Minibinder design against a ribonuclease P protein

The target was the protein component of ribonuclease P from Nitrosomonadales, part of the enzyme that trims the 5′ leader from precursor tRNA. The site covered a helical stretch near its N-terminus, the neighbouring strands, and a basic loop and helix, mixing nonpolar side chains with many arginines and lysines.

Target sequence: MGSEPNKVATLPRSFRLSRQQGFTRILQVKARTNSWFAVHTKANVSGHARLGISVSKRVLPAATQRNKVKRLIRECFRRNARCGLTNDVVIRLRKPLVDKKDIAIARVALNESLISVLATK

The starting binder had 69 residues, with three helices and a long loop after the first.

Starting sequence: GKEELIKEIKENIKIILEEDPDFEFLPGDDPKYMGAEEFLSNLLESAENPDQAEEALKTVKILKDFILQ

Structure prediction before any mutation:
Amino acid sequence: MGSEPNKVATLPRSFRLSRQQGFTRILQVKARTNSWFAVHTKANVSGHARLGISVSKRVLPAATQRNKVKRLIRECFRRNARCGLTNDVVIRLRKPLVDKKDIAIARVALNESLISVLATK
Amino acid sequence: GKEELIKEIKENIKIILEEDPDFEFLPGDDPKYMGAEEFLSNLLESAENPDQAEEALKTVKILKDFILQ
């Protein structure tokens, strides 16, 4: 159907769907779970860590609360990427996370999950 | 037919957007991140291509099932 364009920045639609399909394969991998998060990981060919985040409205109805958890997730991800994490990672919040004490615990648990992924390379 | 596939894709997209309007995927050094709206719009556009419609439906169902966990 179409041909590939010469410029990488302007990928054709078939290229974008193919990446979407690769993304969904990670969603089918059994997660490492803790009280707060499900963490799906998959080796990739890009050599760069990539992040997907799912924080649903039924888990956290307020958008401001969802944004706070997404920031926590991005911070943990960035630190681990700097330490050599190169996997695709999708992180889903499993239950409400609002209380400061719980947030501190959840941050540690998420970081431990990501360190575990890094260690199994 | 094709009309039924497109209808089913749209129904799944509606469920996804109702539950996780903020879903996002951030590729590493690849092009800029793709938010839920762009991701799902691309899936719908793919469904208009008969060669890709069945795969687009499969993709959207996997995402819906993941979000509804």
């Amino acid at each position: 159907m179409g041909s590939e364009p010469n410029k990488v920045a302007t990928l054709p639609r078939s290229f974008r769907l193919s990446r979407q399909q690769g993304f969904t394969r990670i969603l089918q991998v059994k997660a490492r779970t803790n009280s707060w998060f499900a963490v799906h990981t998959k080796a990739n060919v890009s050599g760069h860590a990539r992040l997907g985040i799912s924080v649903s409205k039924r888990v956290l109805p307020a958008a401001t609360q969802r944004n706070k958890v997404k920031r926590l997730i991005r911070e943990c991800f960035r630190r681990n990427a700097r330490c050599g994490l190169t996997n695709d990672v999708v992180i889903r919040l499993r239950k409400p996370l609002v209380d400061k004490k719980d947030i501190a615990i959840a941050r540690v648990a998420l970081n431990e999950s990501l360190i575990s992924v890094l260690a199994t390379k | 037919g094709k009309e039924e596939l497109i209808k089913e894709i749209k129904e799944n997209i509606k469920i996804i957007l109702e539950e996780d309007p903020d879903f996002e995927f951030l590729p590493g050094d690849d092009p800029k991140y793709m938010g839920a709206e762009e991701f799902l719009s691309n899936l719908l556009e793919s469904a208009e291509n008969p060669d890709q419609a069945e795969e687009a439906l499969k993709t959207v169902k996997i995402l819906k099932d993941f979000i509804l966990q």

Every structure and binding outcome here was computed rather than measured, so each is at best a plausible prediction.

Round 1. F66Q was predicted to destabilize the complex with the target. Phe66, in the binder's third helix, had rested against target Leu27, His40, Val90 and Arg92. With glutamine there, the binder could not be placed reliably. A flexible polar amide was probably a poor substitute for an aromatic ring on this largely nonpolar patch. The starting design remained the running best.

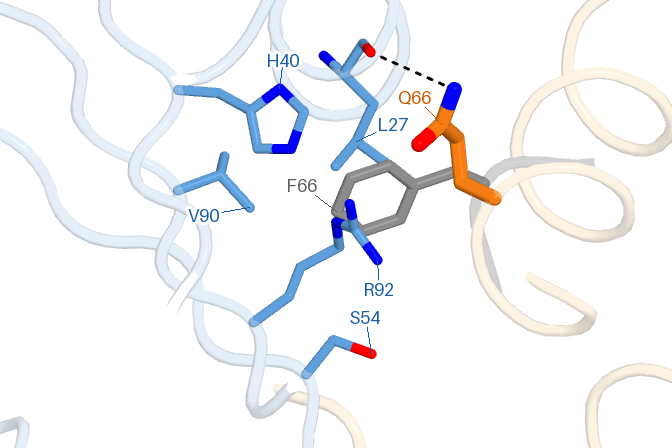
The F66Q replacement is shown with the old side chain in gray, the new one in orange, and target Leu27, His40, Val90 and Arg92 in blue. The close-ups each come from a single predicted structure, whose polar contacts are dashed; only those that persist from model to model count as bonds in the text.

Round 2. For E24D, the computed verdict was neutral. Binder Glu24, in the long loop, had made a backbone hydrogen bond with target Ile53 and salt bridges with Lys70 and Arg74. The shorter aspartate kept the Ile53 and Arg74 links but lost Lys70, while binder Glu55 gained a hydrogen bond to target Gln21. Either acid seemed acceptable beside this basic patch, and the replacement was not carried forward.

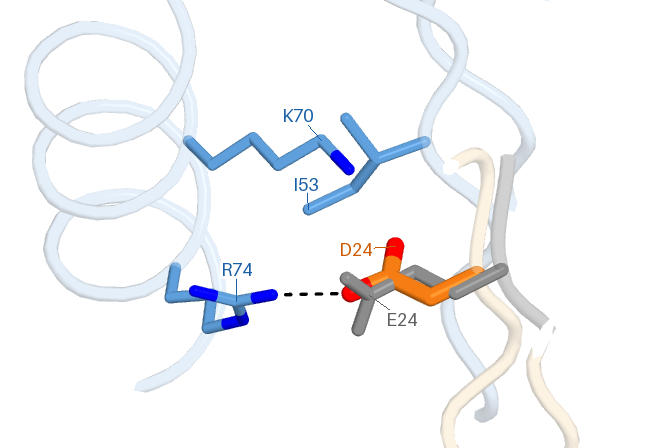
E24D is shown beside target Ile53, Lys70 and Arg74.

Round 3. Given E18D+F25Y+S46E+T59D, the binder was expected to bind the target worse. Binder Glu18 had only grazed target Lys57, and binder Phe25 had lain against target Phe23 and Arg50. Ser46 and Thr59, in the binder's second and third helices, had met target Leu17 and Thr24 respectively. The variant had no dependable bound arrangement. New charges against those uncharged residues may have been costly, but no single replacement could be blamed, and none was kept.

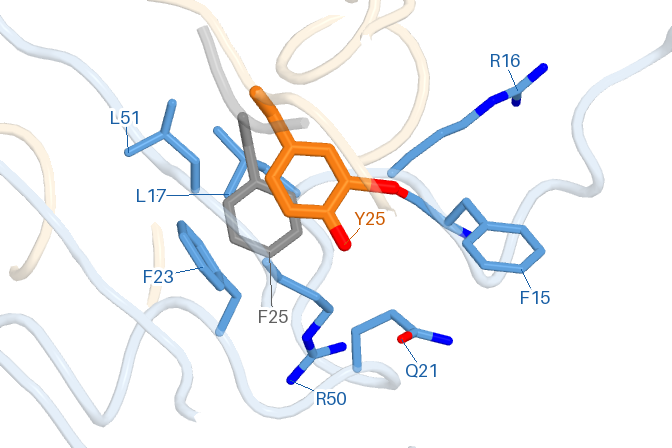
F25Y is shown with target residues including Phe23, Arg50 and Leu51.

Round 4. With F66D, modelled target engagement was reduced relative to the running best. The binder again gave up the ring that covered target Leu27, His40, Val90 and Arg92, and its position again became uncertain. Aspartate might in principle have paired with Arg92, but this result and round 1 together suggested that the patch needed nonpolar bulk. Binder Phe66 stayed.

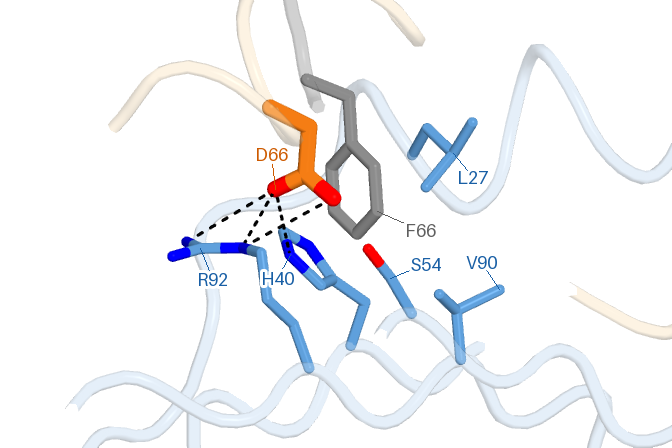
F66D is shown among target Leu27, His40, Ser54, Val90 and Arg92.

Round 5. The predicted outcome of F25Y was a more stable complex. Phe25, in the binder's long loop, had contacted target Phe23 and Arg50. Tyrosine kept the contact with target Phe23 and added a hydrogen bond to the backbone of Arg19, so its hydroxyl plausibly supplied a polar anchor without sacrificing the ring. Elsewhere, binder Asp30 gained a salt bridge with target Arg19, and binder Glu55 a hydrogen bond to target Gln21. This became the running best, showing that a useful replacement had been hidden in the losing set of round 3.

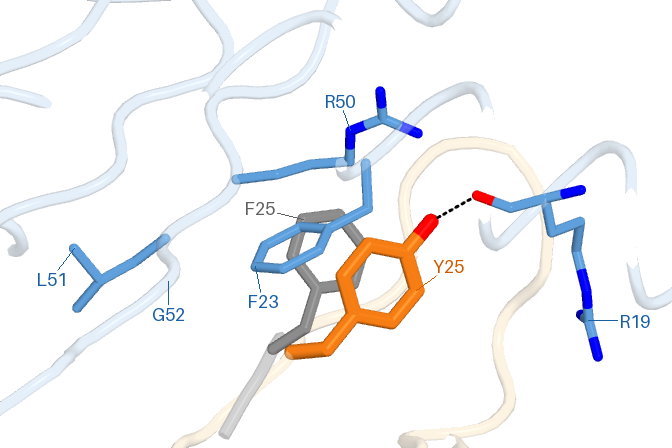
F25Y is shown near target Arg19, Phe23 and Arg50.

Round 6. The verdict on D20L was a large predicted loss. Asp20, at the start of the binder's long loop, had hydrogen-bonded to target Ser54 and sat against Ser56. Leucine's side chain could offer no hydrogen bond to these small polar residues, which may explain why no convincing complex emerged. The replacement was dropped.

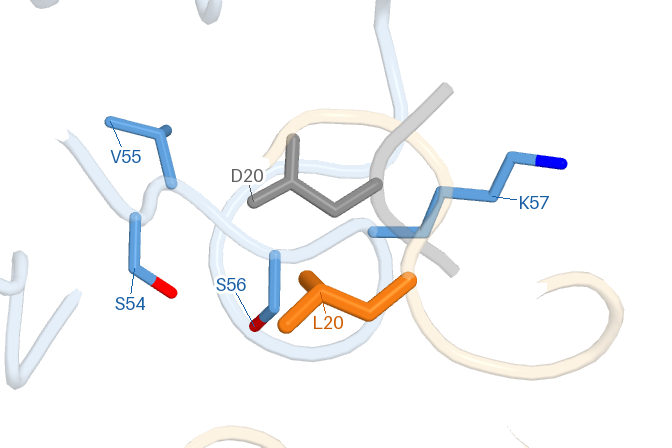
D20L is shown alongside target Ser54, Val55, Ser56 and Lys57.

Round 7. With E24K, the binder was predicted to bind less well. Binder Glu24 had paired its backbone with target Ile53 and its carboxylate with Lys70 and Arg74, whereas lysine merely brushed Gly52 and Ile53. Since aspartate had been tolerated, charge reversal was the likely cause, with repulsion perhaps disturbing the backbone pairing too. The running best kept its glutamate.

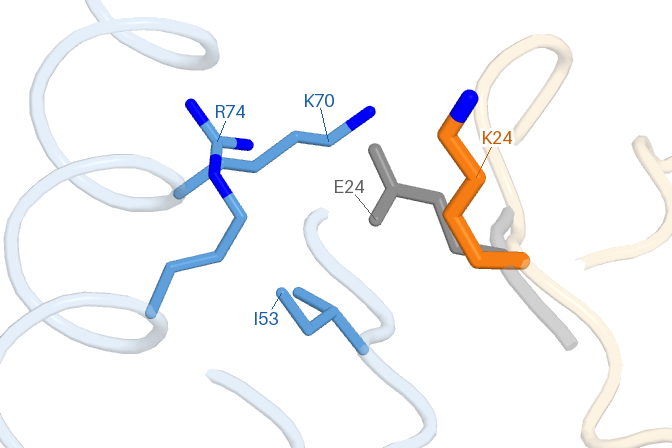
E24K is shown with target Ile53, Lys70 and Arg74.

Round 8. The computed effect of S46A+A56L was reduced target engagement. Binder Ser46 had touched target Leu17, and alanine made no consistent contact. In the binder's third helix, Leu56 settled against that same leucine, which Ala56 had scarcely reached. Binder Glu45 gained a salt bridge with target Arg13, but the links from binder Asp30 to target Arg19 and from binder Glu55 to target Gln21 disappeared. The new contacts apparently did not repay the losses, and the pair was set aside.

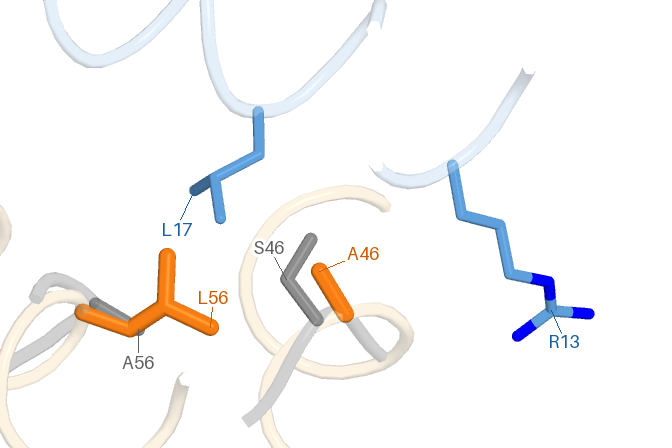
S46A+A56L is shown beside target Arg13 and Leu17.

Round 9. E19F+P21A+F23M+P27S destabilized the modelled complex. Binder Glu19 had hydrogen-bonded to the backbone of target Lys57 and Arg58, while phenylalanine only leaned on Arg58. Binder Ala21 lost the proline's contact with target Lys57, although binder Met23 and Ser27 made fuller contact with target Phe23 and Arg50 respectively. The binder shifted, and its Asp20 and Asp22 lost hydrogen bonds to target Ser54 and Lys70. Disruption of this polar network probably outweighed the added packing, and the set was not kept.

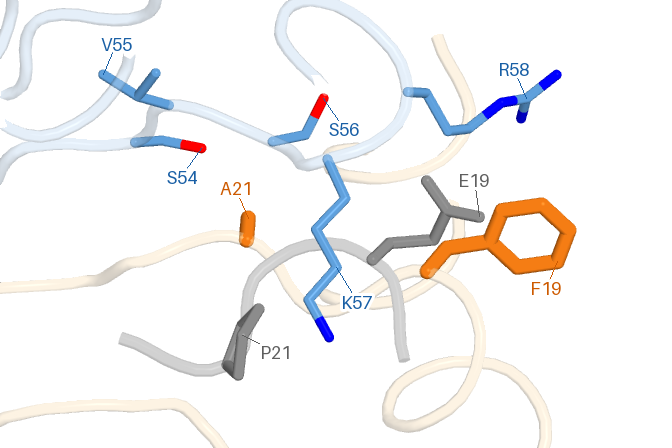
E19F+P21A is shown along the target segment from Ser54 to Arg58.

Round 10. For A56Y, the computed verdict was a loss. Tyrosine reached target Leu17, which alanine had only skimmed, but binder Gln52 lost its own contact there. Binder Leu26 and Thr59 also parted from target Leu51 and Gln20 respectively. As may have happened in round 8, a larger residue at binder position 56 seemed to displace other contacts. Alanine was retained.

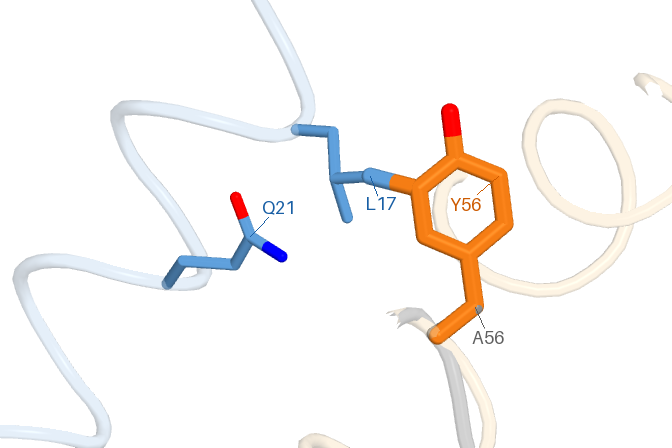
A56Y is shown near target Leu17 and Gln21.

Round 11. Given G28D+T59L+F66E+Q69S, the binder was expected to bind far worse. Binder Gly28 had been at the fringe of target Arg50, binder Thr59 had met target Gln20 and Thr24, and the binder's terminal Gln69 had hydrogen-bonded to target Arg92. No trustworthy placement was found for the variant. Losing binder Phe66 was a natural suspect after rounds 1 and 4, though the other replacements could have deepened the loss. All were discarded.

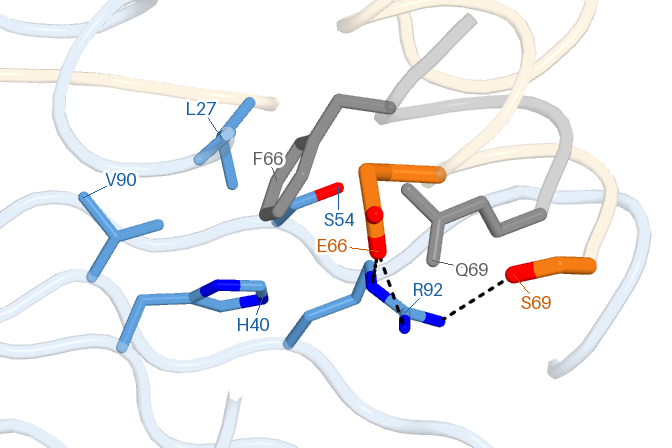
F66E+Q69S is shown with target Leu27, His40, Val90 and Arg92.

Round 12. With D20E+Q52L+T59I+L63I, predicted engagement improved relative to the running best. Binder Glu20 kept the hydrogen bond to target Ser54 and, being longer than aspartate, also reached the backbone of Val55. In the binder's third helix, Leu52 lay against target Arg13 and Leu17, where glutamine had met Ser14 and Leu17. Binder Ile59 added target Leu17 and Gln21 to threonine's contacts with Gln20 and Thr24. Binder Ile63 engaged target Phe23 and Thr24, where leucine had made only glancing contact.

Longer polar reach and fuller nonpolar coverage of the target helix could both have helped, but their shares were not separable. Although binder Gln69 lost its hydrogen bond to target Arg92, the whole set entered the running best.

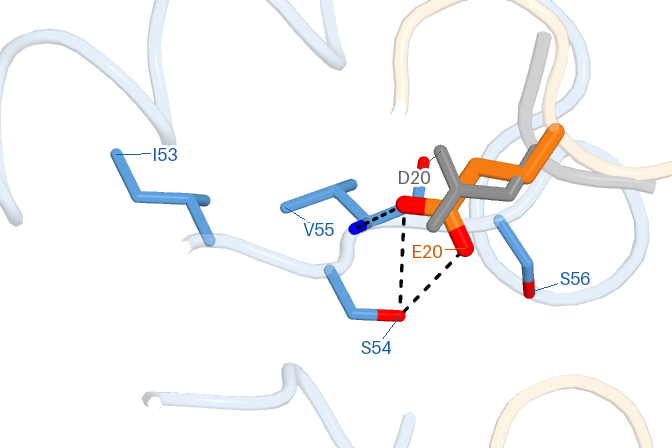
D20E is shown beside target Ile53, Ser54, Val55 and Ser56.

Round 13. The predicted outcome of E20Q+F39Y+L43W+L68P was a greatly destabilized complex. Binder Glu20 had bonded to target Ser54 and Val55. In the binder's second helix, Phe39 and Leu43 had contacted target Gln20, with the ring also on target Phe23, and the backbone of binder Leu68 had bonded to target Arg58. The variant's binding mode was too uncertain to interpret. Loss of charge, crowding by larger rings and a proline in the third helix were all possible causes. Nothing was carried forward.

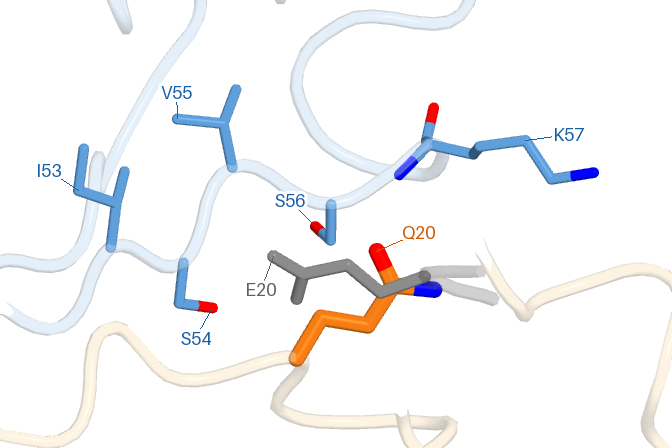
E20Q is shown laid onto the earlier design's pose, with target Ser54, Val55, Ser56 and Lys57.

Round 14. The verdict on Y25V+Q69V was a large computed loss. Binder Val25 still touched target Phe23, as tyrosine had, and the tyrosine's hydrogen bond to target Arg19 was already absent from the running best. Binder Val69 only grazed target Arg58 and Arg92, where glutamine had rested on Arg92, and binder Phe23 lost contact with target Ser54. These modest changes did not explain the size of the loss. The pair was rejected.

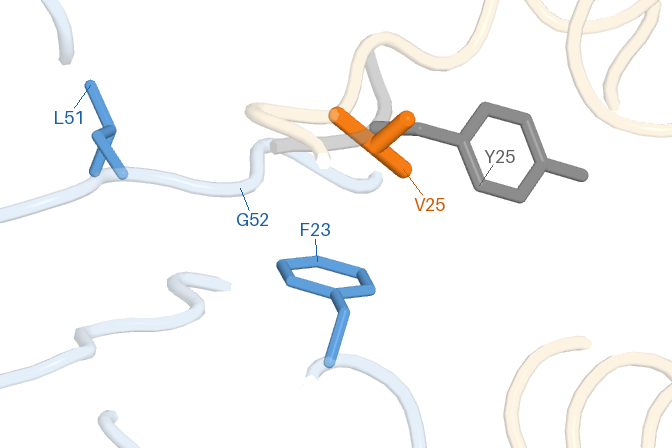
Y25V is shown with target Phe23, Leu51 and Gly52.

Round 15. Given F23M+L26I, the binder was expected to bind the target better. Binder Met23 preserved the former ring's contacts with target Phe23 and Ser54, though not with Ile53. Binder Ile26, like leucine, lay against target Phe23, Arg50, Leu51 and Asp88, but exchanged target Ile26 for Gly52. Binder Ser46 also gained a hydrogen bond to the backbone of target Arg13. The reshaped nonpolar side chains may have seated the loop better along the target's strand. Both were carried forward, though neither was tested alone, and F23M had also been in the losing set of round 9.

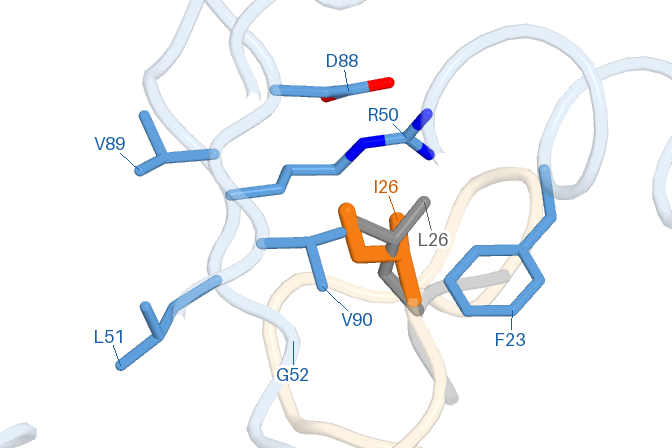
L26I is shown among target Phe23, Arg50, Leu51, Gly52 and Asp88.

Round 16. With I26G, modelled engagement fell far below that of the running best. Glycine made a backbone hydrogen bond with target Leu51 but gave up all of the isoleucine's packing. Binder Asp22 and Tyr25 gained polar links to target Lys70 and Arg50 respectively, while binder Glu19 lost its bond to the backbone of target Arg58. The missing side chain, and perhaps a floppier loop, presumably cost more than the new links returned. Isoleucine stayed.

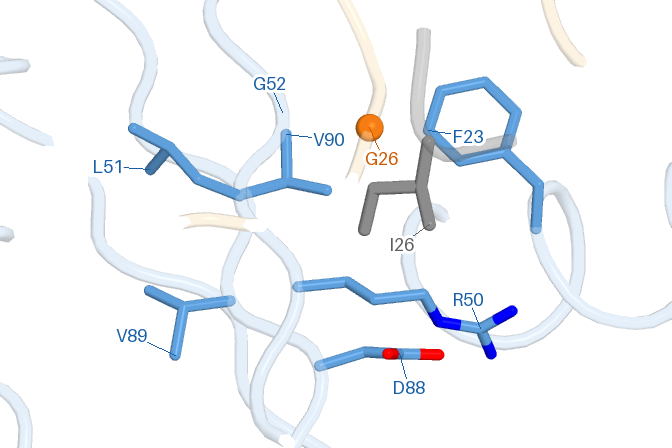
I26G is shown with target Phe23, Arg50, Leu51, Gly52 and Asp88.

The best design overall came from round 15 and carried D20E+F23M+F25Y+L26I+Q52L+T59I+L63I. It was predicted to bind far better than the starting design, and its interface was modelled with confidence.

Final sequence: GKEELIKEIKENIKIILEEEPDMEYIPGDDPKYMGAEEFLSNLLESAENPDLAEEALKIVKIIKDFILQ

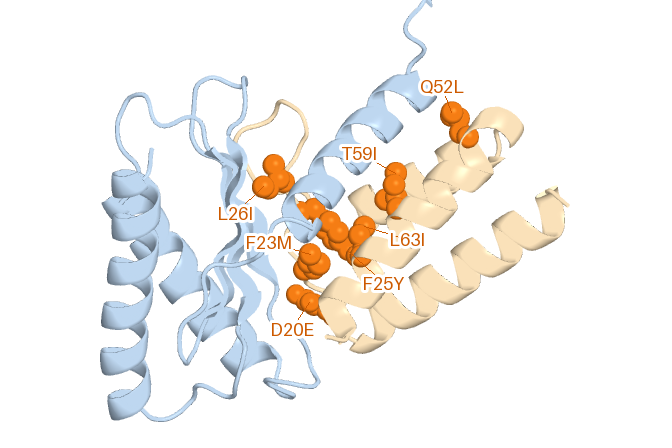
The whole final complex is shown with the target in pale blue, the binder in pale orange, and side chains that differ from the start as orange spheres.

Taken together, the predictions favored a binder whose long loop ran along the target from Arg50 to Arg58, combining acidic and nonpolar side chains. Binder position 20 suited an acid able to hydrogen-bond to target Ser54, with glutamate in the best design. Position 24 accepted either acid facing target Lys70 and Arg74. Around target Phe23, the favored binder residues were tyrosine at 25, the only gain traced to a single replacement, and the pairing of methionine at 23 with isoleucine at 26.

In the binder's third helix, the predictions favored Phe66 over target Leu27, His40, Val90 and Arg92. Aliphatic residues at binder positions 52, 59 and 63 covered the target's helical stretch, though they were supported only as a group with Glu20. The changes to avoid in the binder were polar or acidic residues at 66, leucine at 20, a positive charge at 24, glycine at 26 and added bulk at 56. Extra contact at one position tended to be disfavored when it came with a loss of established contacts across the rest of the interface.